# Reshaping a helical minibinder against a MarR family regulator

The starting design was a 64-residue minibinder that laid two helices against a MarR family winged helix-turn-helix transcriptional regulator from Actinomycetes. All structures and binding effects described here came from computation rather than measurement.

Target sequence: MTQRTTADPPTGGGLPAPSPALLITMLGRRLSAEIEGDLVVHGLTLRHLSALGHLRRDPGRSYSELARRAGITVQSMQATLRQLEALGAVERRSPSGRGRTAELHLTDAGNRLLAAGQDTIAAADRRLLATLPDHDAATLGELLVRLVRAANVGAEA

Starting design: SDDDDDSERNEERNIILGIAMDMLESQLEDLKDMMKSGDDPKDIKRMAKYLERMAEAIEDMKSQ

Backbone model:
Amino acid sequence: MTQRTTADPPTGGGLPAPSPALLITMLGRRLSAEIEGDLVVHGLTLRHLSALGHLRRDPGRSYSELARRAGITVQSMQATLRQLEALGAVERRSPSGRGRTAELHLTDAGNRLLAAGQDTIAAADRRLLATLPDHDAATLGELLVRLVRAANVGAEA
Amino acid sequence: SDDDDDSERNEERNIILGIAMDMLESQLEDLKDMMKSGDDPKDIKRMAKYLERMAEAIEDMKSQ
């Protein structure tokens, strides 16, 4: 049964048409460059955005507790949080009678940076999905999660 | 060039998945607020269930 147009691409050279691995590689490189470039406009990295999110959910935690919850090293979290303090996005508040365990909180600027960073990623998602109907976009999300989960289990083995 | 490579890959994965989880949870809260303040549209409930399923899958990938 002939489709309405030649919209269905032909099978290319013994690969699924087109190769999902190559297309995901190309999209990943473009998306990474786009997202990181847009985040730089706000002075942000993905590590900053992740740390801001964890603080939003768990205000008053120490950097050690945040590192554990985030699944990254304490050194990585410390470096990230010092950078965010220097940006005015995170502040230390007096711990419960102790000077050694800082309680970390987002400032108003930190909340604005978190929102700006999330908006950057949401905009990239909208551009990526712009030509897909909503049901196809939801299906793509499910399939990508399945593929990432399978790759994650294989790496752990 | 052994244990360090695995640790760095795990960190990068956790950073990205953590951001994705934050954004899904924010979307879920927005949908729940829409249901409380207005009608209970079937499409909003279906989207909320989809987002919850995706959040659970991401959380499982982050856990040991």

On the binder's first helix, Glu11 and Asn14 met the target's Gly71–Thr73 loop, Ile15 and Ile19 lay against target Leu46 and Ser50, and Asp22 paired with target Arg57. The second helix ran along the target from Glu142 to Asn152. Every change below was made to the binder, on the template, meaning the best design up to that point.

## Glu11→Ser/Arg13→Lys/Arg53→Lys/Met54→Asn

The predicted verdict on this variant was reduced binding. Glu11 had formed a salt bridge with target Arg47 and hydrogen bonds to target Thr73 and Ser76, whereas serine only touched target Ile72. The other changes gave up steady contact with target Asn152, Glu142 and Val145, so no single loss could be blamed.

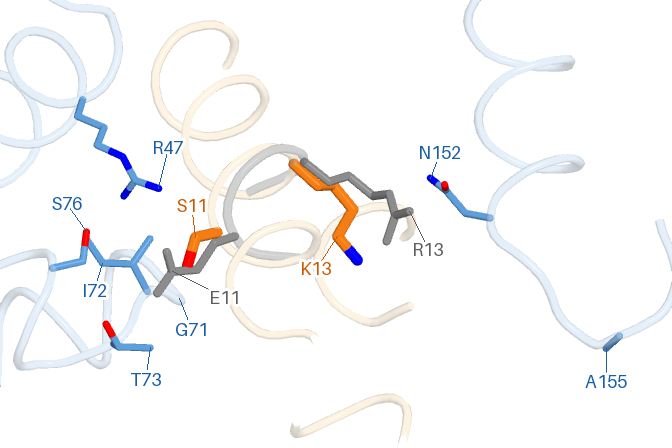
Glu11→Ser and Arg13→Lys near target Arg47, Thr73 and Asn152, with old side chains gray, new ones orange and target residues blue. Only one of the repeated predictions is pictured each time, with dashes for its possible hydrogen bonds; only those that persist from model to model count as bonds in the text.

## Arg9→Lys/Glu11→Lys/Gly18→Val/Met54→Trp

These changes seemed to hurt predicted binding badly, and the variant could not be placed reliably on the target. Lys11 may have brought a positive charge too near target Arg47, and the added bulk at binder positions 18 and 54 may not have fitted.

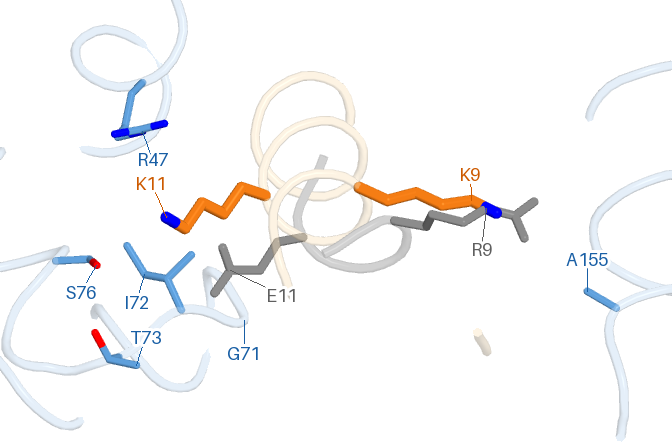
Glu11→Lys and Arg9→Lys, shown with target Arg47, Ile72 and Thr73.

## Glu11→Met/Arg13→Leu/Asp22→Ser/Glu25→Asn

It appeared that this set left predicted affinity lower. Met11 rested on target Ile72 but could not replace glutamate's polar bonds, and Leu13 lost the hydrogen bond to target Asn152. Ser22 traded the salt bridge with target Arg57 for hydrogen bonds to target Gln118, while Asn25 settled against that arginine.

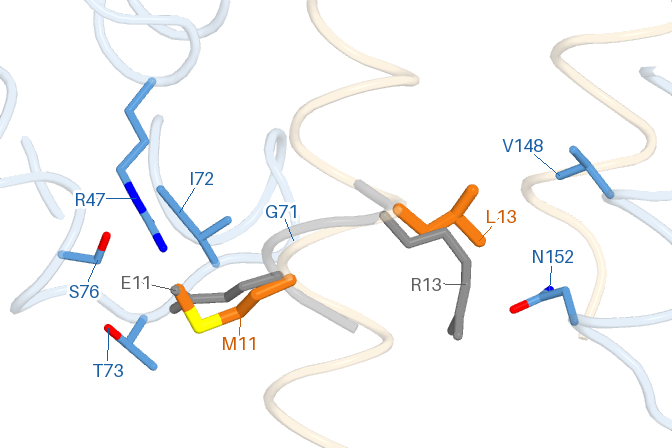
Glu11→Met and Arg13→Leu, shown with target Arg47, Ile72, Thr73 and Asn152.

## Arg13→Lys

Arg13→Lys against the template was a tie in predicted binding. Lysine, also long and positively charged, kept the hydrogen bond to target Asn152. This change was therefore unlikely to explain the first variant's decline by itself.

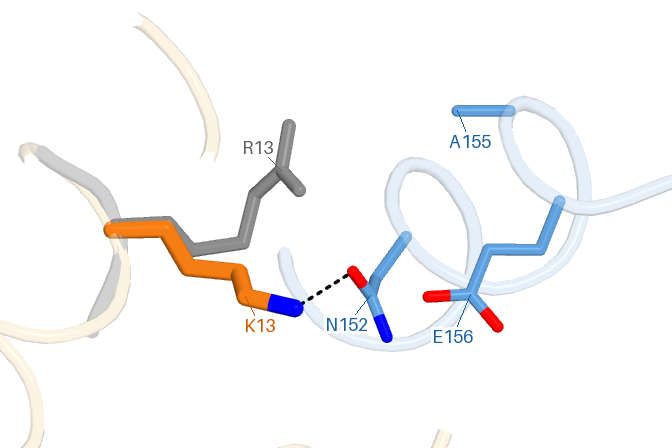
Arg13→Lys beside target Asn152.

## Met23→Leu

The computed verdict on Met23→Leu was essentially unchanged binding. Leucine still lay against target Gln118 and Ile121, though it no longer reached target Ala122. Another hydrophobic side chain apparently served just as well.

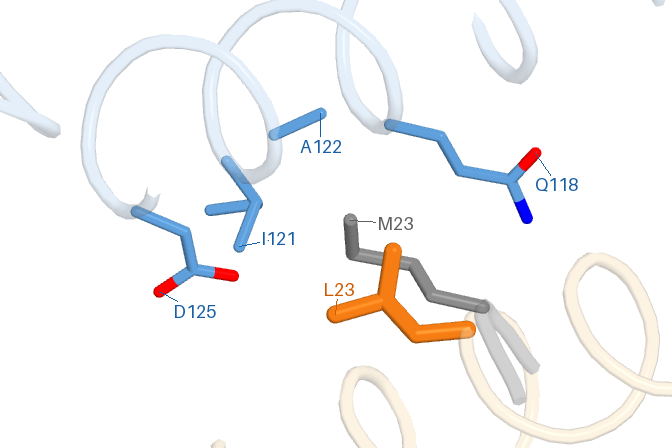
Met23→Leu beside target Gln118, Ile121 and Ala122.

## Glu11→Ala/Asn14→Gln/Ile19→Asp/Arg53→Leu

This combination seemed to do severe harm to predicted binding, leaving no trustworthy model of the complex. Ala11 could not make glutamate's polar bonds, and Asp19 put a charge where isoleucine had met target Leu46 and Leu49. Burying a carboxylate among leucines is costly, though its part here remained an inference.

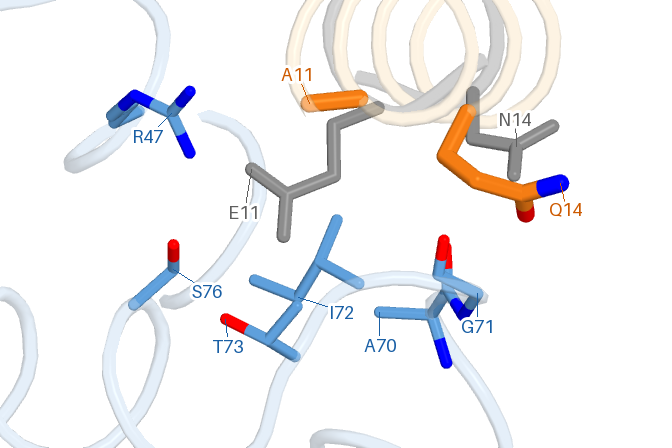
Glu11→Ala and Asn14→Gln laid onto the earlier design's pose, near target Arg47, Gly71 and Thr73.

## Tyr50→Arg

It seemed that Tyr50→Arg left predicted affinity about where it was. Tyrosine had leaned on target Glu142, and arginine added a salt bridge to it and contact with target Ala138. The new ion pair brought no clear benefit, perhaps because water competes well for surface charges.

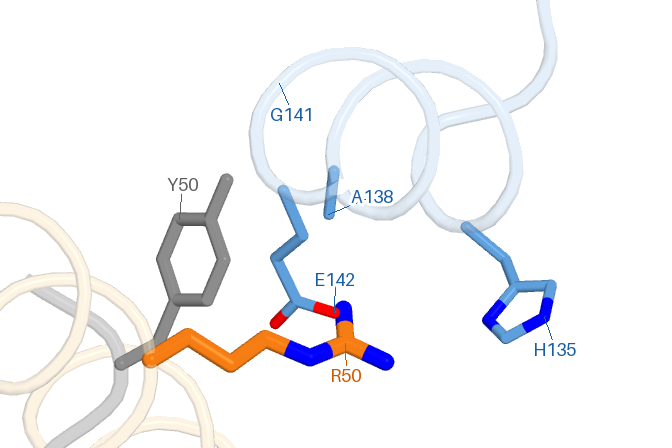
Tyr50→Arg beside target Ala138 and Glu142.

## Arg13→Ser/Asn14→Gln/Ile19→Thr/Met61→Trp

Between this variant and the template, the predicted advantage went to the template. Ser13 lost target Asn152, and Gln14 lost the hydrogen bond to the backbone of target Gly71. The smaller, more polar Thr19 kept only target Leu49, while Trp61 engaged target Asn152 but left Val148 and Arg149. Poorer hydrophobic packing plausibly contributed.

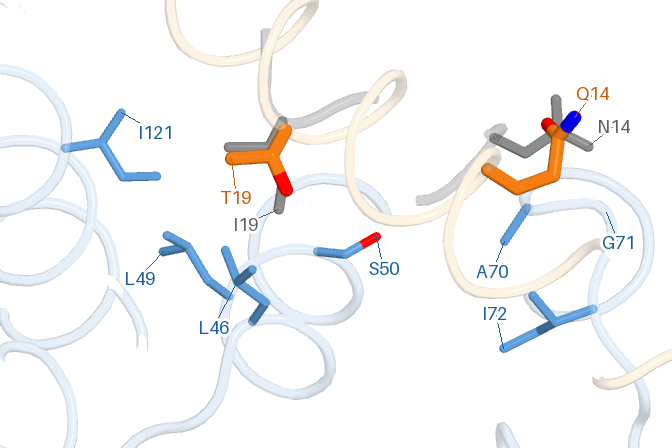
Ile19→Thr and Asn14→Gln, shown with target Leu46, Leu49, Ser50 and Gly71.

## Glu11→Ser

For Glu11→Ser alone, the modelled verdict was reduced binding. Serine again kept only the contact with target Ile72. Binder Glu8 took over the salt bridge to target Arg47 without rescuing the variant, which suggested that the lost hydrogen bonds around target Thr73 mattered more.

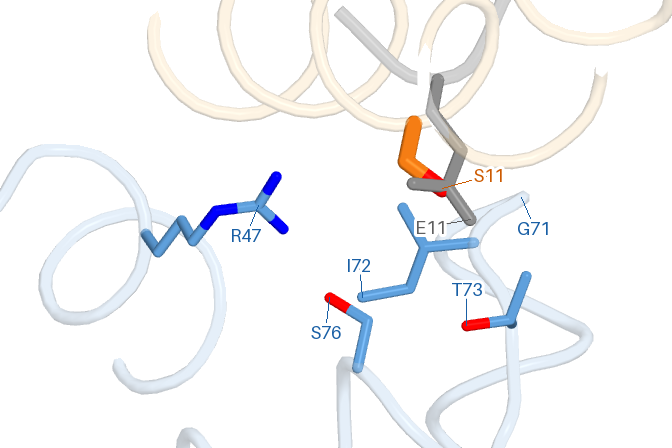
Glu11→Ser beside target Arg47, Ile72, Thr73 and Ser76.

## Asp22→Thr

The Asp22→Thr change seemed to help predicted binding, and the variant became the template. Aspartate had touched target Gly53 and paired with target Arg57. Threonine hydrogen-bonded to that arginine and also engaged target Gln118, through packing and a backbone hydrogen bond, while binder Ile19 gained contact with target Ile121.

Threonine's hydroxyl and methyl groups probably suited this partly polar spot. Ser22 had also reached target Gln118, but accompanying changes had obscured its effect.

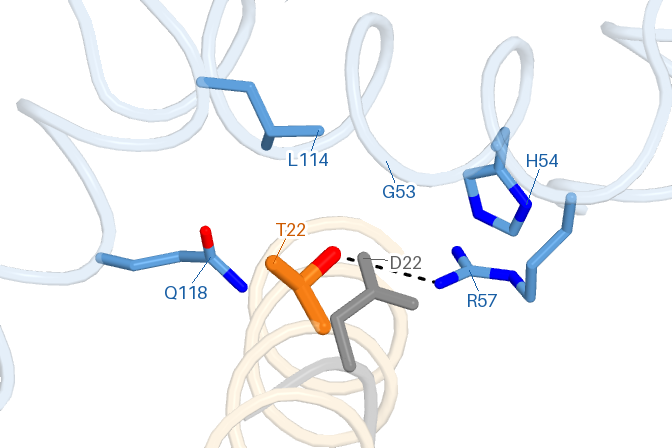
Asp22→Thr among target Gly53, Arg57 and Gln118.

## Arg13→Gln/Asn14→His/Ile19→Val/Arg53→His

These changes appeared to leave predicted affinity much as it was, and none was kept. Binder Arg13 and Arg53 had little hold on the target in this template, so there was little to lose. His14 touched target Gly71 without the hydrogen bond. Val19 retained target Leu46, Leu49 and Ser50, suggesting that a smaller side chain was acceptable if it stayed hydrophobic.

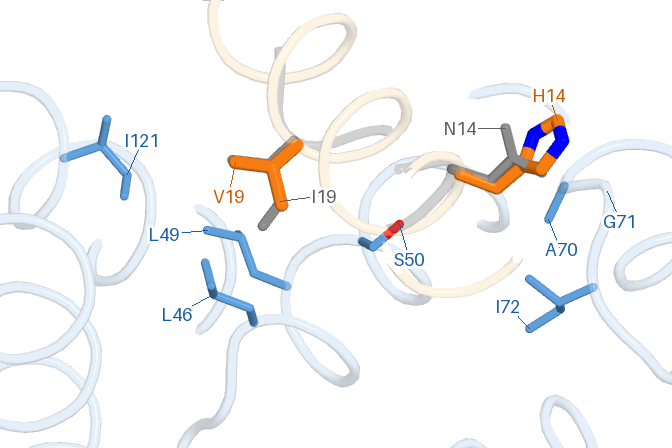
Ile19→Val and Asn14→His, shown with target Leu46, Leu49, Ser50 and Gly71.

## Ser7→Asp/Ile16→Met/Ile19→Val/Asp60→Glu

Against the template, the predicted advantage went to the variant, and all four changes were carried forward. Asp7 made no lasting contact, Met16 grazed target Leu46, and Val19 held target Leu46 and Ser50 but lost Leu49 and Ile121. Glu60 preserved the salt bridge to target Arg149, and binder Ser26 gained contact with target Gln118. These modest shifts did not clearly explain the improvement.

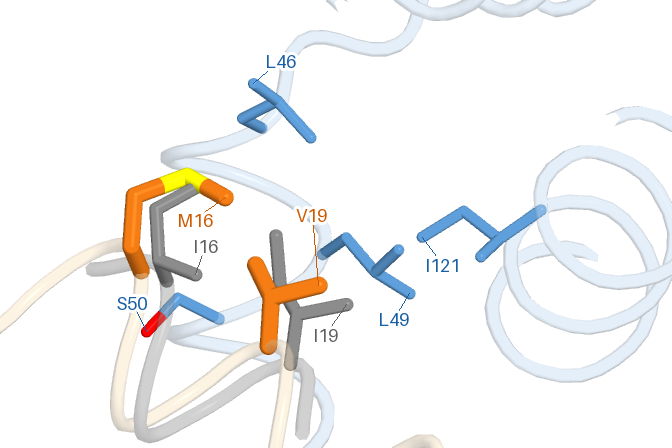
Ile19→Val and Ile16→Met near target Leu46, Leu49, Ser50 and Ile121.

## Glu11→Asp/Met21→Gln/Met23→Ile/Arg53→Ala

The predicted verdict here was improved binding, making this variant the template. The shorter Asp11 lost target Arg47 and Ser76 but hydrogen-bonded to both the backbone and side chain of target Thr73. Binder Asp7 and Asn10 also joined that loop.

Gln21 and Ile23 kept their predecessors' contacts. Ala53 gave up a salt bridge to target Glu142, against which binder Arg46 now packed. A closer fit to the loop may have helped, but no change was tested alone.

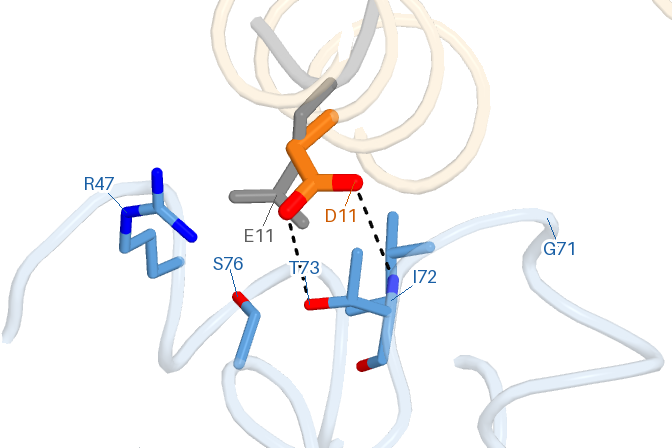
Glu11→Asp beside target Arg47, Ile72, Thr73 and Ser76.

## Leu17→Ile/Asp30→Gln/Tyr50→Ala/Met61→Glu

This set seemed to do little to predicted binding, and the template stayed. Binder positions 17 and 30 made no steady contact before or after. Ala50 lost tyrosine's packing on target Gly141 and Val145, and Glu61 lost target Val148, so those contacts appeared dispensable in this combination.

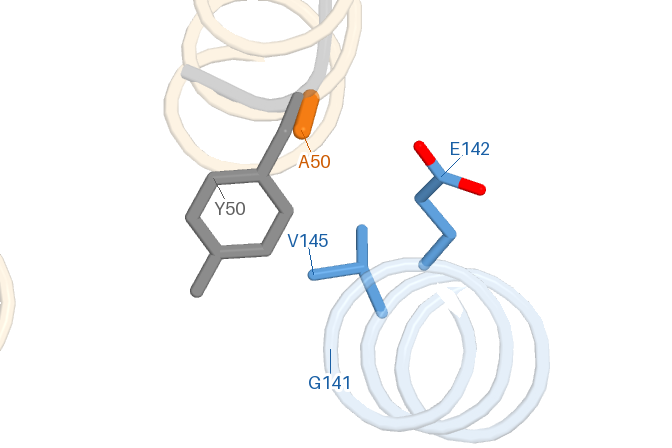
Tyr50→Ala beside target Gly141, Glu142 and Val145.

## Ile23→Met/Glu25→Lys/Arg46→Tyr/Tyr50→Phe

It appeared that these changes left predicted affinity far lower. Lys25 lost glutamate's salt bridge to target Arg57, replacing an opposite charge with a like one. Arg46 had paired with target Glu142 and hydrogen-bonded to target His135 and Thr139, whereas tyrosine reached only the glutamate and offered no charge. Met23 and Phe50 maintained their packing, making the lost polar contacts the likelier cause.

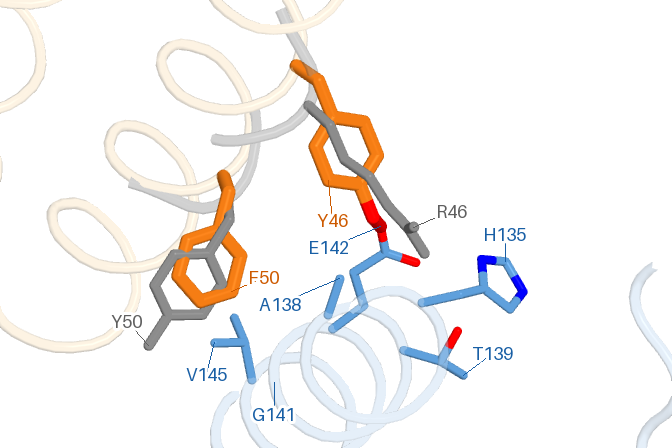
Arg46→Tyr and Tyr50→Phe near target His135, Thr139, Glu142 and Val145.

## Ala53→Trp

Ala53→Trp against the template gave the predicted advantage to the template. Alanine had only skimmed the target, while tryptophan pressed against target Val145 and Arg146. Binder Arg46, however, lost its hydrogen bond to target Thr139 and its packing on target Glu142. The bulky ring probably disturbed better contacts nearby.

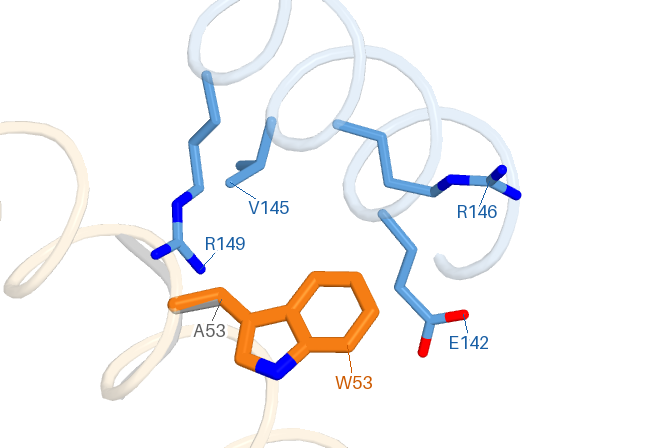
Ala53→Trp beside target Glu142, Val145 and Arg146.

## Val19→Phe/Gln21→Lys/Glu25→Gln/Arg46→Gln

The computed verdict on this variant was sharply reduced binding. Gln46 lost all of arginine's steady contacts, Gln25 made a hydrogen bond to target Arg57 in place of the salt bridge, and Lys21 set a positive charge against that same arginine. Phe19 reached target Leu49 and Ile121, but the set still failed to keep pace. The altered charges were plausible causes, though the ring's bulk could not be excluded.

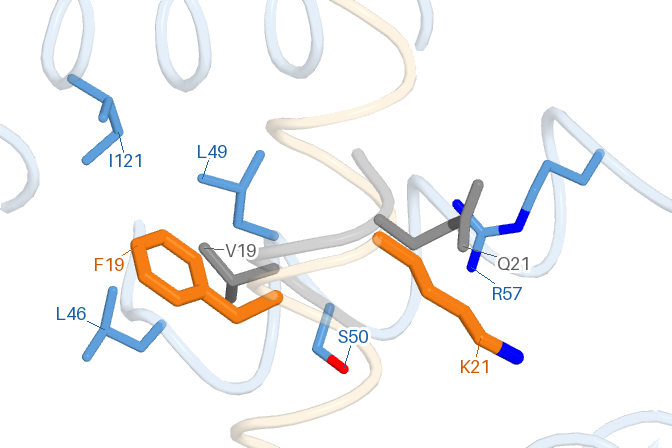
Val19→Phe and Gln21→Lys near target Leu46, Leu49, Arg57 and Ile121.

## The final design

The best design carried Ser7→Asp/Glu11→Asp/Ile16→Met/Ile19→Val/Met21→Gln/Asp22→Thr/Met23→Ile/Arg53→Ala/Asp60→Glu. It was predicted to bind far better than the start, with a confidently modelled interface.

Final sequence: SDDDDDDERNDERNIMLGVAQTILESQLEDLKDMMKSGDDPKDIKRMAKYLEAMAEAIEEMKSQ

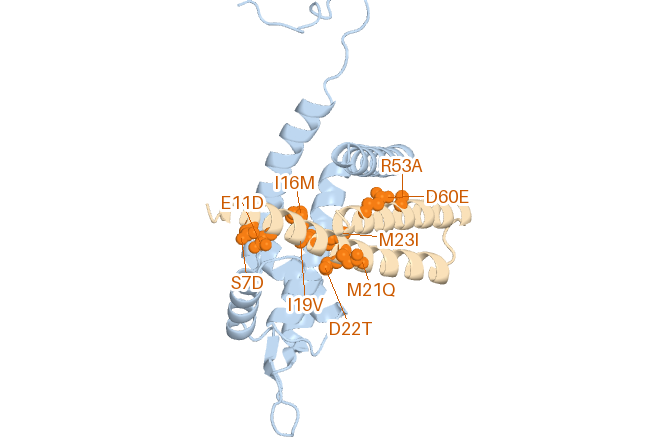
The final complex, with the target pale blue, the binder pale orange and side chains that differ from the start as orange spheres.

## What the target wants from a binder

On the first helix, the predictions favored an acidic residue at binder position 11 that hydrogen-bonded to target Thr73, and threonine at 22 linking target Arg57 and Gln118. Moderate-sized hydrophobic side chains suited binder position 19, against target Leu46, and 23, against target Ile121.

The favored designs also answered the target's charges, with binder Glu25 facing target Arg57, binder Arg46 facing target Glu142, and an acid at binder position 60 facing target Arg149. The evidence for positions 25 and 46 came from grouped changes, and position 60 was never tried without its charge. Binder positions 13 and 50 were comparatively forgiving.

The predictions argued against losing the carboxylate at binder position 11 or placing tryptophan at 53. More tentatively, they disfavored polar or bulky residues at binder position 19 and positive charges near target Arg57.